# A nanobody against an anti-sigma factor antagonist

The target was the anti-sigma factor antagonist of *Actinokineospora auranticolor*: MTNPLTITTGFGVHGDLIQAEGEIDLATAGELRDALDAVFATDHSSATVVVDLTGVTFMDSAGLSVLLRAAKRAKATGRQLTVAAIPAGPVRRVLDLSGLGTIFPVVDEPGTAPL

The starting nanobody (VHH) was: QVQLQESGGGLVAAGGSLRLSCAASGNVSRIRETGWYRQAPGKERELVASINVYGKTAYADSVKGRFTISRDNAKNTVYLAMASLKPEDTAVYYCAASNMMDPNGRALPAERYAYWGQGTQVTVSS

Modelled complex:
């Protein structure tokens, strides 16, 4: 069973911010992908794009694939992708096990993202 | 940051019309969604209407067909055109803004709005 995924987009302290709440799986990951694609389709006006997943209660390999794609887009456009995830939370565990923290920074809260 | 200033409130007879204005100043490029909320005495603050930067709107059921939210980007101003006013529309109307939006146009919960105006009284006499 797939819970709804809610995406909000806008501007945080350091630049572009995408916030997600709910579950990220094959049925919902496209919504996150579309939000990230929209950010990268515009002229880059901020050095950092933050994906706030602190409200996400489940994420599988479909979500990891979206984040990897976004990290490649960030690097290609001279930007930094940063992901926020609750310490010891479900997303943080998946990111830690996958080793993606070596590809992009993972922070506890969206307001602490690197510049 | 962002400052919001409402205007256009007042006393109007039932069946009448008013247009509220919400002028934004400060770091206005950060605004992604603007909404109007209202609070009548003894009631909780409730959403009236919202508009995001894609022009997508949401309305409370109680005002659909009577109220229209719109934006003038050149003036950094959001309007609420209120027609066919009823005594139950009597309330303090608040403009609110957020640096975030739902891209599909659903209104954000009130707690997601970071910036609030002082409010403007609308009184509809029977």
């Amino acid at each position: 069973m797939t819970n709804p995924l809610t995406i909000t987009t806008g501007f945080g302290v350091h630049g572009d911010l995408i916030q997600a709440e709910g579950e990220i799986d094959l049925a919902t990951a496209g919504e996150l992908r579309d939000a990230l694609d929209a950010v990268f389709a515009t002229d880059h006006s901020s050095a950092t794009v933050v994906v706030d997943l602190t409200g996400v209660t489940f994420m599988d390999s479909a979500g990891l694939s979206v984040l990897l794609r976004a990290a490649k887009r960030a690097k290609a456009t001279g930007r930094q992708l940063t992901v926020a995830a609750i310490p010891a939370g479900p997303v943080r565990r998946v990111l830690d096990l996958s080793g993606l923290g070596t590809i992009f920074p993972v922070v506890d809260e969206p307001g602490t993202a690197p510049l | 940051q962002v400052q919001l200033q409402e205007s256009g409130g007042g006393l109007v007879a039932a069946g009448g019309s008013l247009r509220l204005s919400c002028a934004a100043s400060g770091n206005v490029s950060r605004i992604r969604e603007t909404g109007w909320y209202r609070q009548a005495p003894g009631k909780e603050r409730e959403l009236v209407a919202s508009i995001n930067v894609y022009g997508k709107t949401a309305y409370a059921d109680s005002v659909k067909g009577r109220f229209t939210i719109s934006r003038d980007n050149a003036k950094n101003t959001v309007y609420l055109a209120m027609a066919s006013l009823k005594p139950e529309d009597t309330a303090v109307y608040y403009c609110a803004a957020s640096n975030m939006m739902d891209p599909n146009g659903r209104a954000l919960p009130a707690e997601r709005y970071a910036y609030w105006g002082q409010g403007t009284q609308v009184t509809v006499s029977s």

The site lay on the target's strand residues T8, T9, L17 and Q19 and loop residues G10, F11 and G12. In the nanobody's CDR3, N99 and M101 made backbone-to-backbone hydrogen bonds with target F11 and T9, respectively. Between them, M100 lay across target T8, T9, G10, L17 and Q19, while binder R112 hydrogen-bonded to that same Q19. From CDR1, R30 rested against target F11 and hydrogen-bonded to the backbone of G12.

Numbering is sequential along each chain. Each trial mutated the best nanobody so far, called the parent sequence. All structures and effects on binding were computed rather than measured.

## Trial 1: N99V + M100K

N99V + M100K was predicted to be strongly deleterious. No reliable binding mode emerged. Lysine may have put a charge where methionine had covered target L17 and its neighbours, but the two mutations were not tested separately.

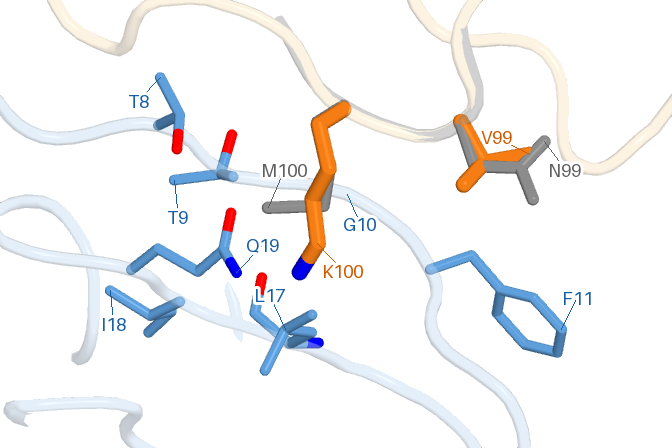
N99V + M100K overlaid on the parent's pose near target T8–F11 and L17–Q19, with old side chains gray, new ones orange and target residues blue. In every panel, a dashed line is a polar contact in that particular model; the text follows the consensus of the predictions, so the two can differ.

## Trial 2: R32Y

The prediction for R32Y was strongly deleterious. This CDR1 arginine had only grazed target T9, G10 and F11, yet the variant could not be placed with confidence. A rigid aromatic ring may fit poorly where a flexible, charged chain had been.

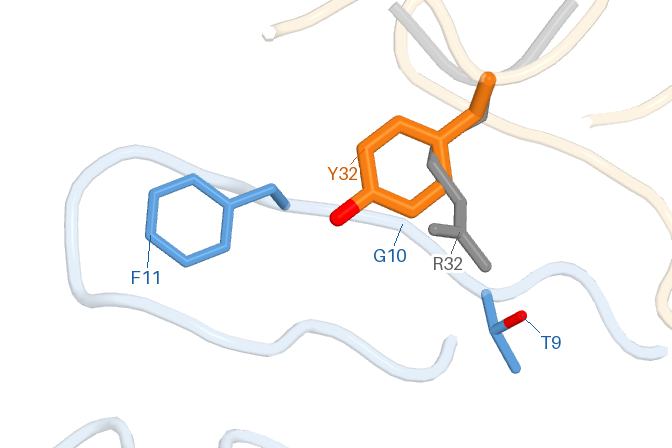
R32Y beside target T9, G10 and F11.

## Trial 3: L108Y + R112S

Together, L108Y + R112S were predicted to be highly deleterious, leaving the complex ill-defined. Binder L108 had scarcely reached target T8, whereas R112 had hydrogen-bonded to target Q19. Serine was probably too short to keep that bond, although the tyrosine may also have contributed.

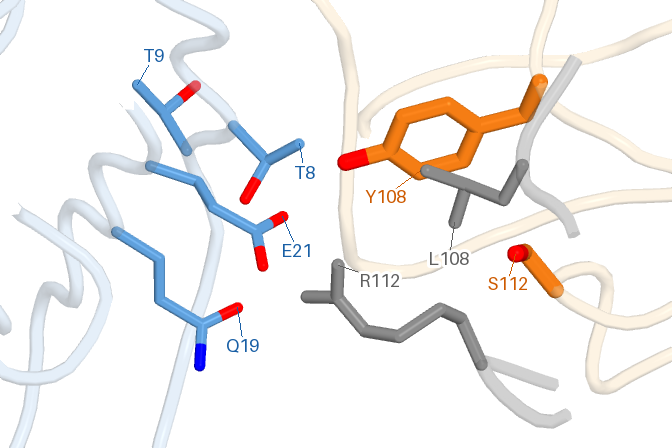
L108Y + R112S with target T8, T9, Q19 and E21.

## Trial 4: V53A

V53A was predicted to be beneficial and entered the parent sequence. Neither valine nor alanine at this CDR2 position made a persistent contact with the target, so direct interactions did not explain the gain.

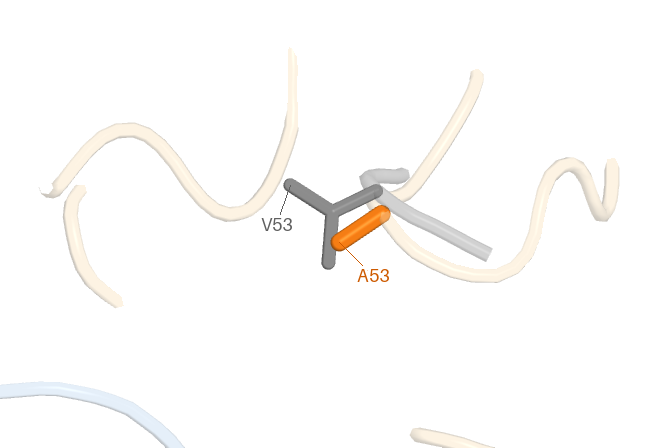
V53A, with no target residue close enough to be drawn.

## Trial 5: N99L

N99L was predicted to be neutral and was not retained. Leucine gave up the asparagine's packing against target F11 but kept the main-chain hydrogen bond to it, an interaction that needs no side-chain amide.

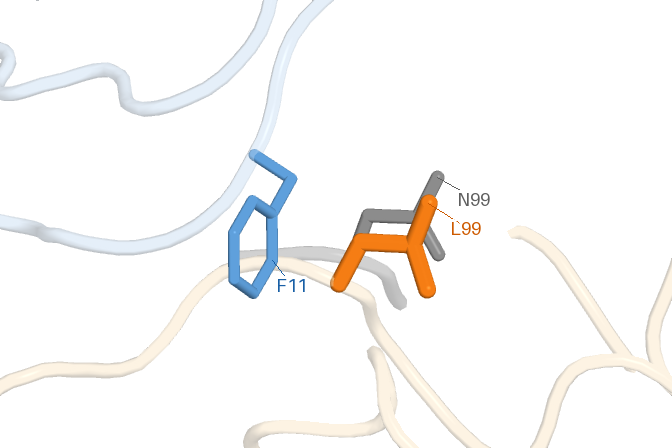
N99L next to target F11.

## Trial 6: M100L

A deleterious effect was predicted for M100L. Methionine had spanned target T8 through F11, L17 and Q19, of which leucine kept only G10 and L17. Its shorter, branched chain seemed less suited to this surface, and new packing between binder P103 and target T9 did not compensate.

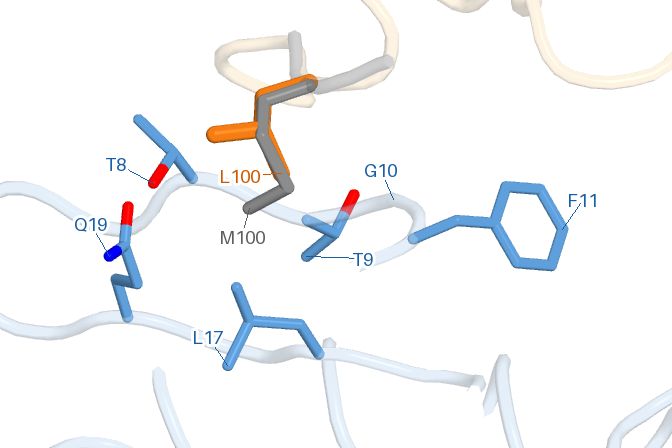
M100L against target T8–F11, L17 and Q19.

## Trial 7: D102T

D102T was neutral in the prediction, so the parent sequence stood. Aspartate had brushed target T6, I7 and T8, and threonine remained just as peripheral, near I7 and T8. Binder P103 gained packing against target T9 without evident benefit.

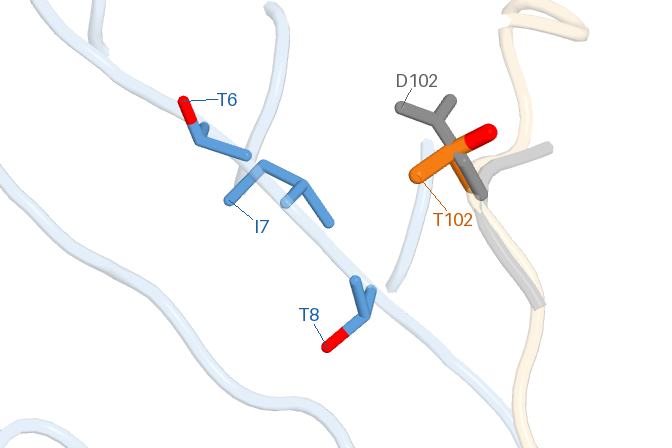
D102T near target T6, I7 and T8.

## Trial 8: P103A

The predicted effect of P103A was neutral, and proline stayed. It had only skimmed target I7, T8 and T9. Alanine, which has the backbone NH that proline lacks, formed a main-chain hydrogen bond with target I7 and lay against it, but these contacts brought no clear gain.

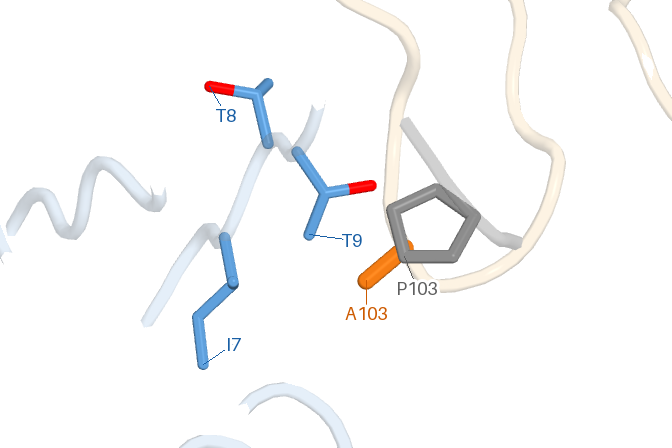
P103A alongside target I7, T8 and T9.

## Trial 9: N99I + Y115F

N99I + Y115F was predicted to be deleterious. Isoleucine preserved both the backbone bond and the packing with target F11, and binder position 115 had no lasting target contact in either form. Elsewhere, binder R32 lost its packing against target G10, a possible cause that could not be assigned to either mutation.

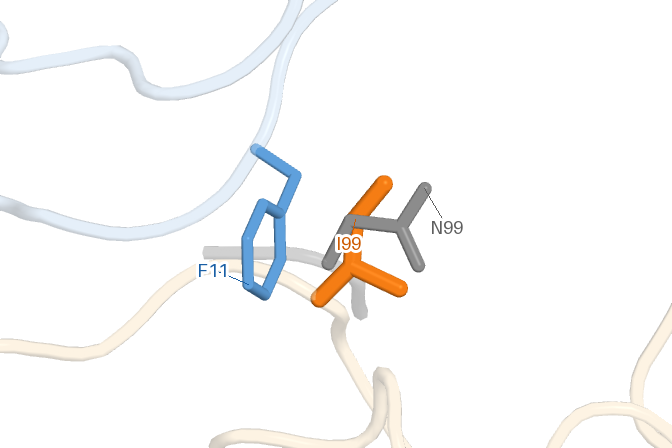
N99I beside target F11.

## Trial 10: M101S

For M101S, the predicted outcome was severely deleterious. Methionine had bonded to target T9 through its backbone, which serine could in principle also do, yet no dependable complex was found. The small, polar residue may have supported the extended shape of CDR3 less well.

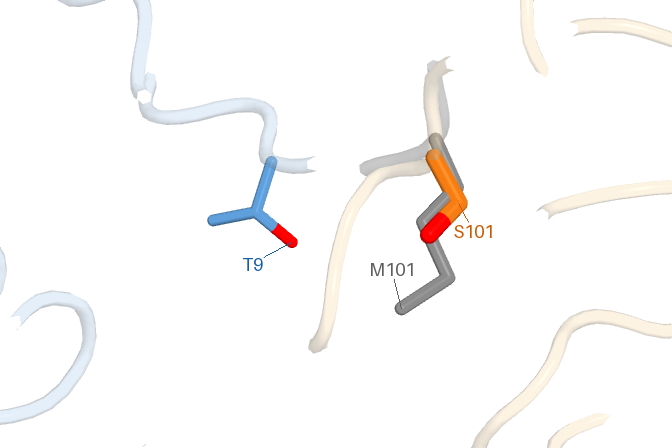
M101S opposite target T9.

## Trial 11: R32Y

On the parent sequence carrying A53, R32Y was again predicted to be strongly deleterious. Here the arginine had nestled against target G10 and F11, and its replacement left the binding mode uncertain. The repeat suggested that tyrosine was a poor match for this loop.

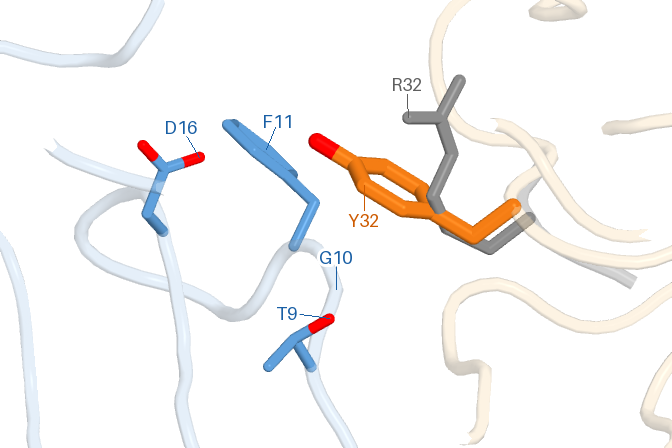
R32Y with target T9, G10, F11 and D16.

## Trial 12: M100F + A114Q

The pair M100F + A114Q was predicted to be highly deleterious and gave no convincing complex. Binder A114 had made no regular target contact, while M100 had been central to the site. A ring too bulky for the surface around target G10 and L17 was thus the likelier cause, though it was not isolated.

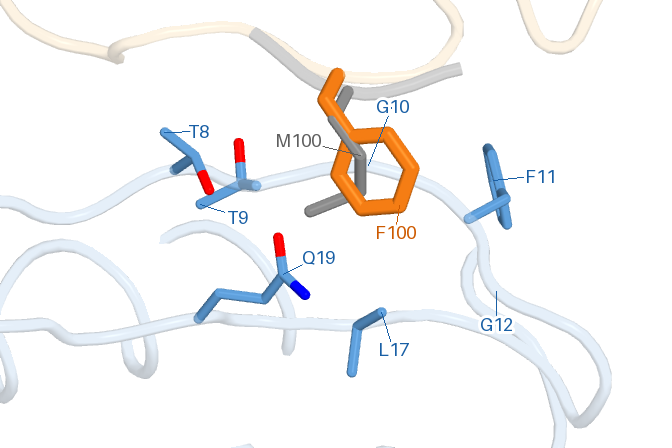
M100F among target T8–G12, L17 and Q19.

## Trial 13: P103V + N104K

P103V + N104K was predicted to be beneficial, and both mutations were carried forward. Replacing the proline's glancing contacts, valine made a backbone hydrogen bond with target I7 and packed against I7 and T9. Lysine formed a salt bridge with E31 on a target helix, where asparagine had had no stable partner.

Alanine at 103 had made the same backbone bond to neutral effect. The gain therefore plausibly came from valine's wider packing, the charge pair, or both.

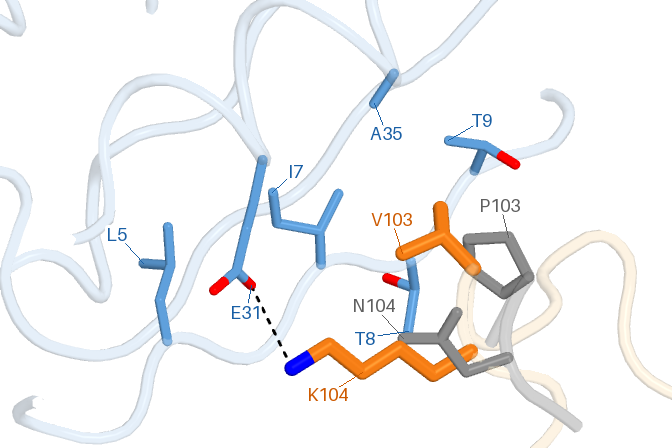
P103V + N104K with target L5, I7, T8, T9, E31 and A35.

## Trial 14: M101T

M101T was predicted to be neutral and was not adopted. The backbone bond to target T9 survived, and new hydrogen bonds joined binder Y54 to target T9 and binder N99 to the backbone of target F11. Threonine and methionine may both sustain a strand better than serine, although serine had been tried in an earlier parent sequence.

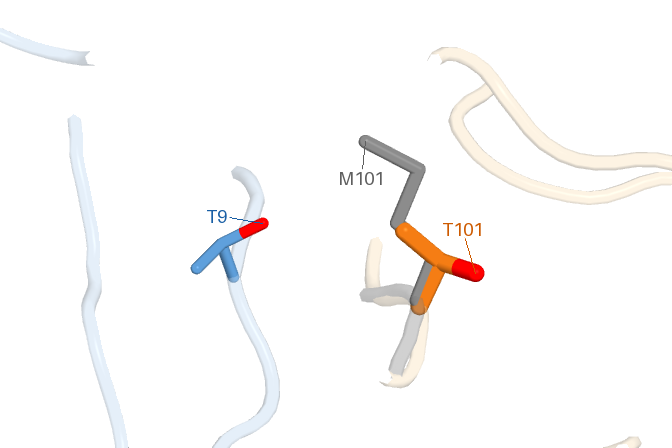
M101T opposite target T9.

## Trial 15: N99A + R112F

A strongly deleterious effect was predicted for N99A + R112F. Alanine kept the backbone bond to target F11 and also packed against it. Phenylalanine merely leaned on target T8, whereas arginine had hydrogen-bonded to both T8 and Q19. Losing those polar bonds was the more plausible cause, though neither mutation was tried alone.

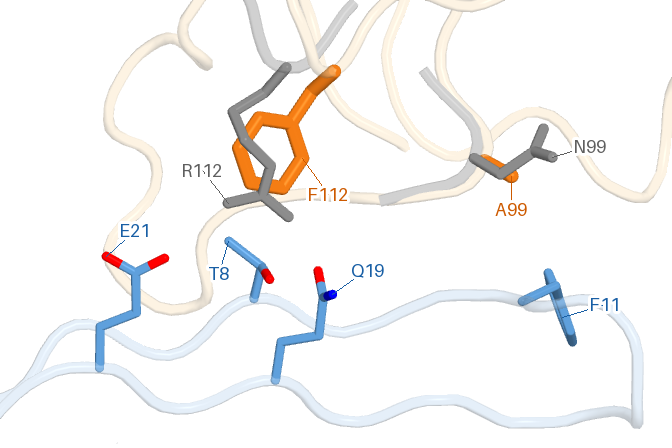
N99A + R112F near target T8, F11, Q19 and E21.

## Trial 16: A58N

A58N, predicted to be beneficial, joined the parent sequence. This CDR2 position had no consistent contact with the target before or after, which left the improvement unexplained.

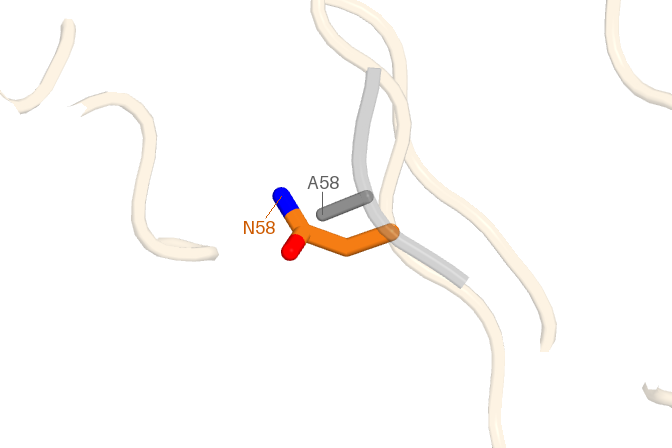
A58N, with no target residue within drawing range.

## Trial 17: M100L

Repeated in the updated parent sequence, M100L was still predicted to be deleterious. This time leucine touched the same target residues as methionine: T8, T9, G10, L17 and Q19. The contacts did not account for the loss, though the flexible thioether chain may have fitted them more closely.

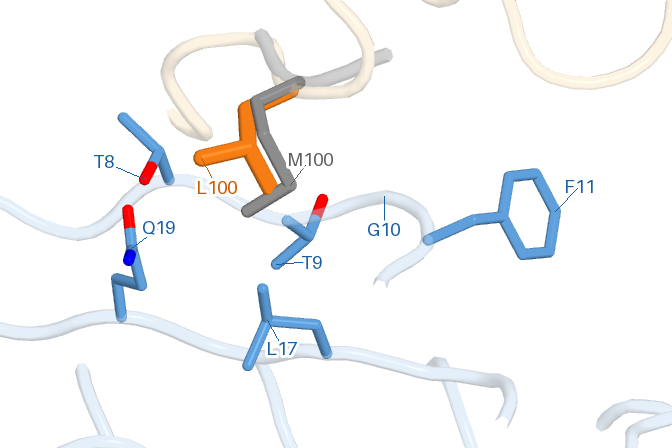
M100L against target T8–F11, L17 and Q19.

## Trial 18: M100L + E111R

M100L + E111R was deleterious in the prediction. Leucine again kept methionine's partners. Binder E111 had not engaged the target, but its replacement formed a salt bridge with target E21, as did binder R112. These charge pairs apparently failed to offset the cost seen for leucine alone.

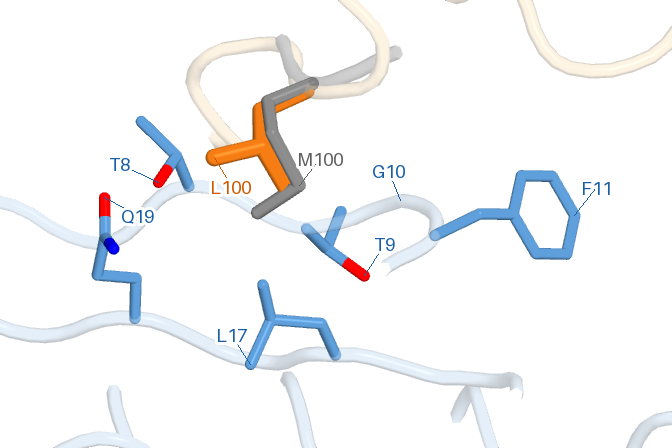
M100L in the double mutant, with target T8–F11, L17 and Q19.

## The resulting nanobody

The best design carried V53A + A58N + P103V + N104K and was predicted to be far better than the starting nanobody, with a confidently modelled interface.

Its sequence was: QVQLQESGGGLVAAGGSLRLSCAASGNVSRIRETGWYRQAPGKERELVASINAYGKTNYADSVKGRFTISRDNAKNTVYLAMASLKPEDTAVYYCAASNMMDVKGRALPAERYAYWGQGTQVTVSS

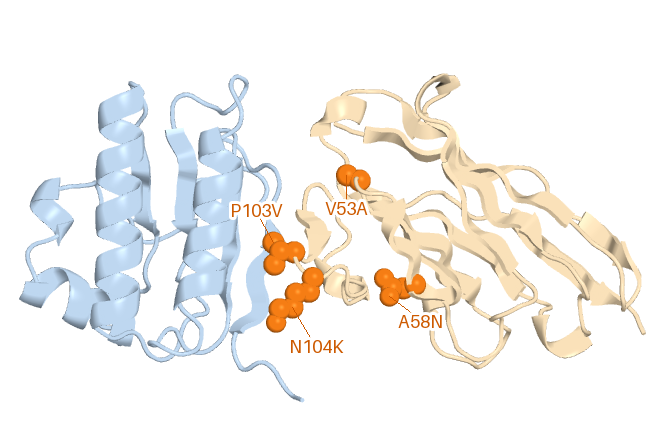
The whole final complex, with the target pale blue, the binder pale orange and the mutated side chains as orange spheres.

## What this target wants from a binder

The predictions favored a CDR3 that ran along the target like an added strand, with binder positions 99, 101 and 103 making backbone bonds to target F11, T9 and I7. Position 99 accepted asparagine or leucine, and 101 methionine or threonine. Valine at 103 and lysine at 104 were favored as a pair, combining nonpolar packing with a salt bridge to target E31.

The preferred binder also kept flexible M100 over target L17 and its neighbours, R30 and R32 against the target's G10–G12 loop, and R112 as a hydrogen-bond donor to target T8 and Q19. In CDR2, A53 and N58 helped for reasons the contacts did not reveal.

The predictions argued against tyrosine at binder position 32, leucine at 100 and serine at 101. On the weaker evidence of paired mutations, they also disfavored lysine or phenylalanine at 100 and serine or phenylalanine at 112.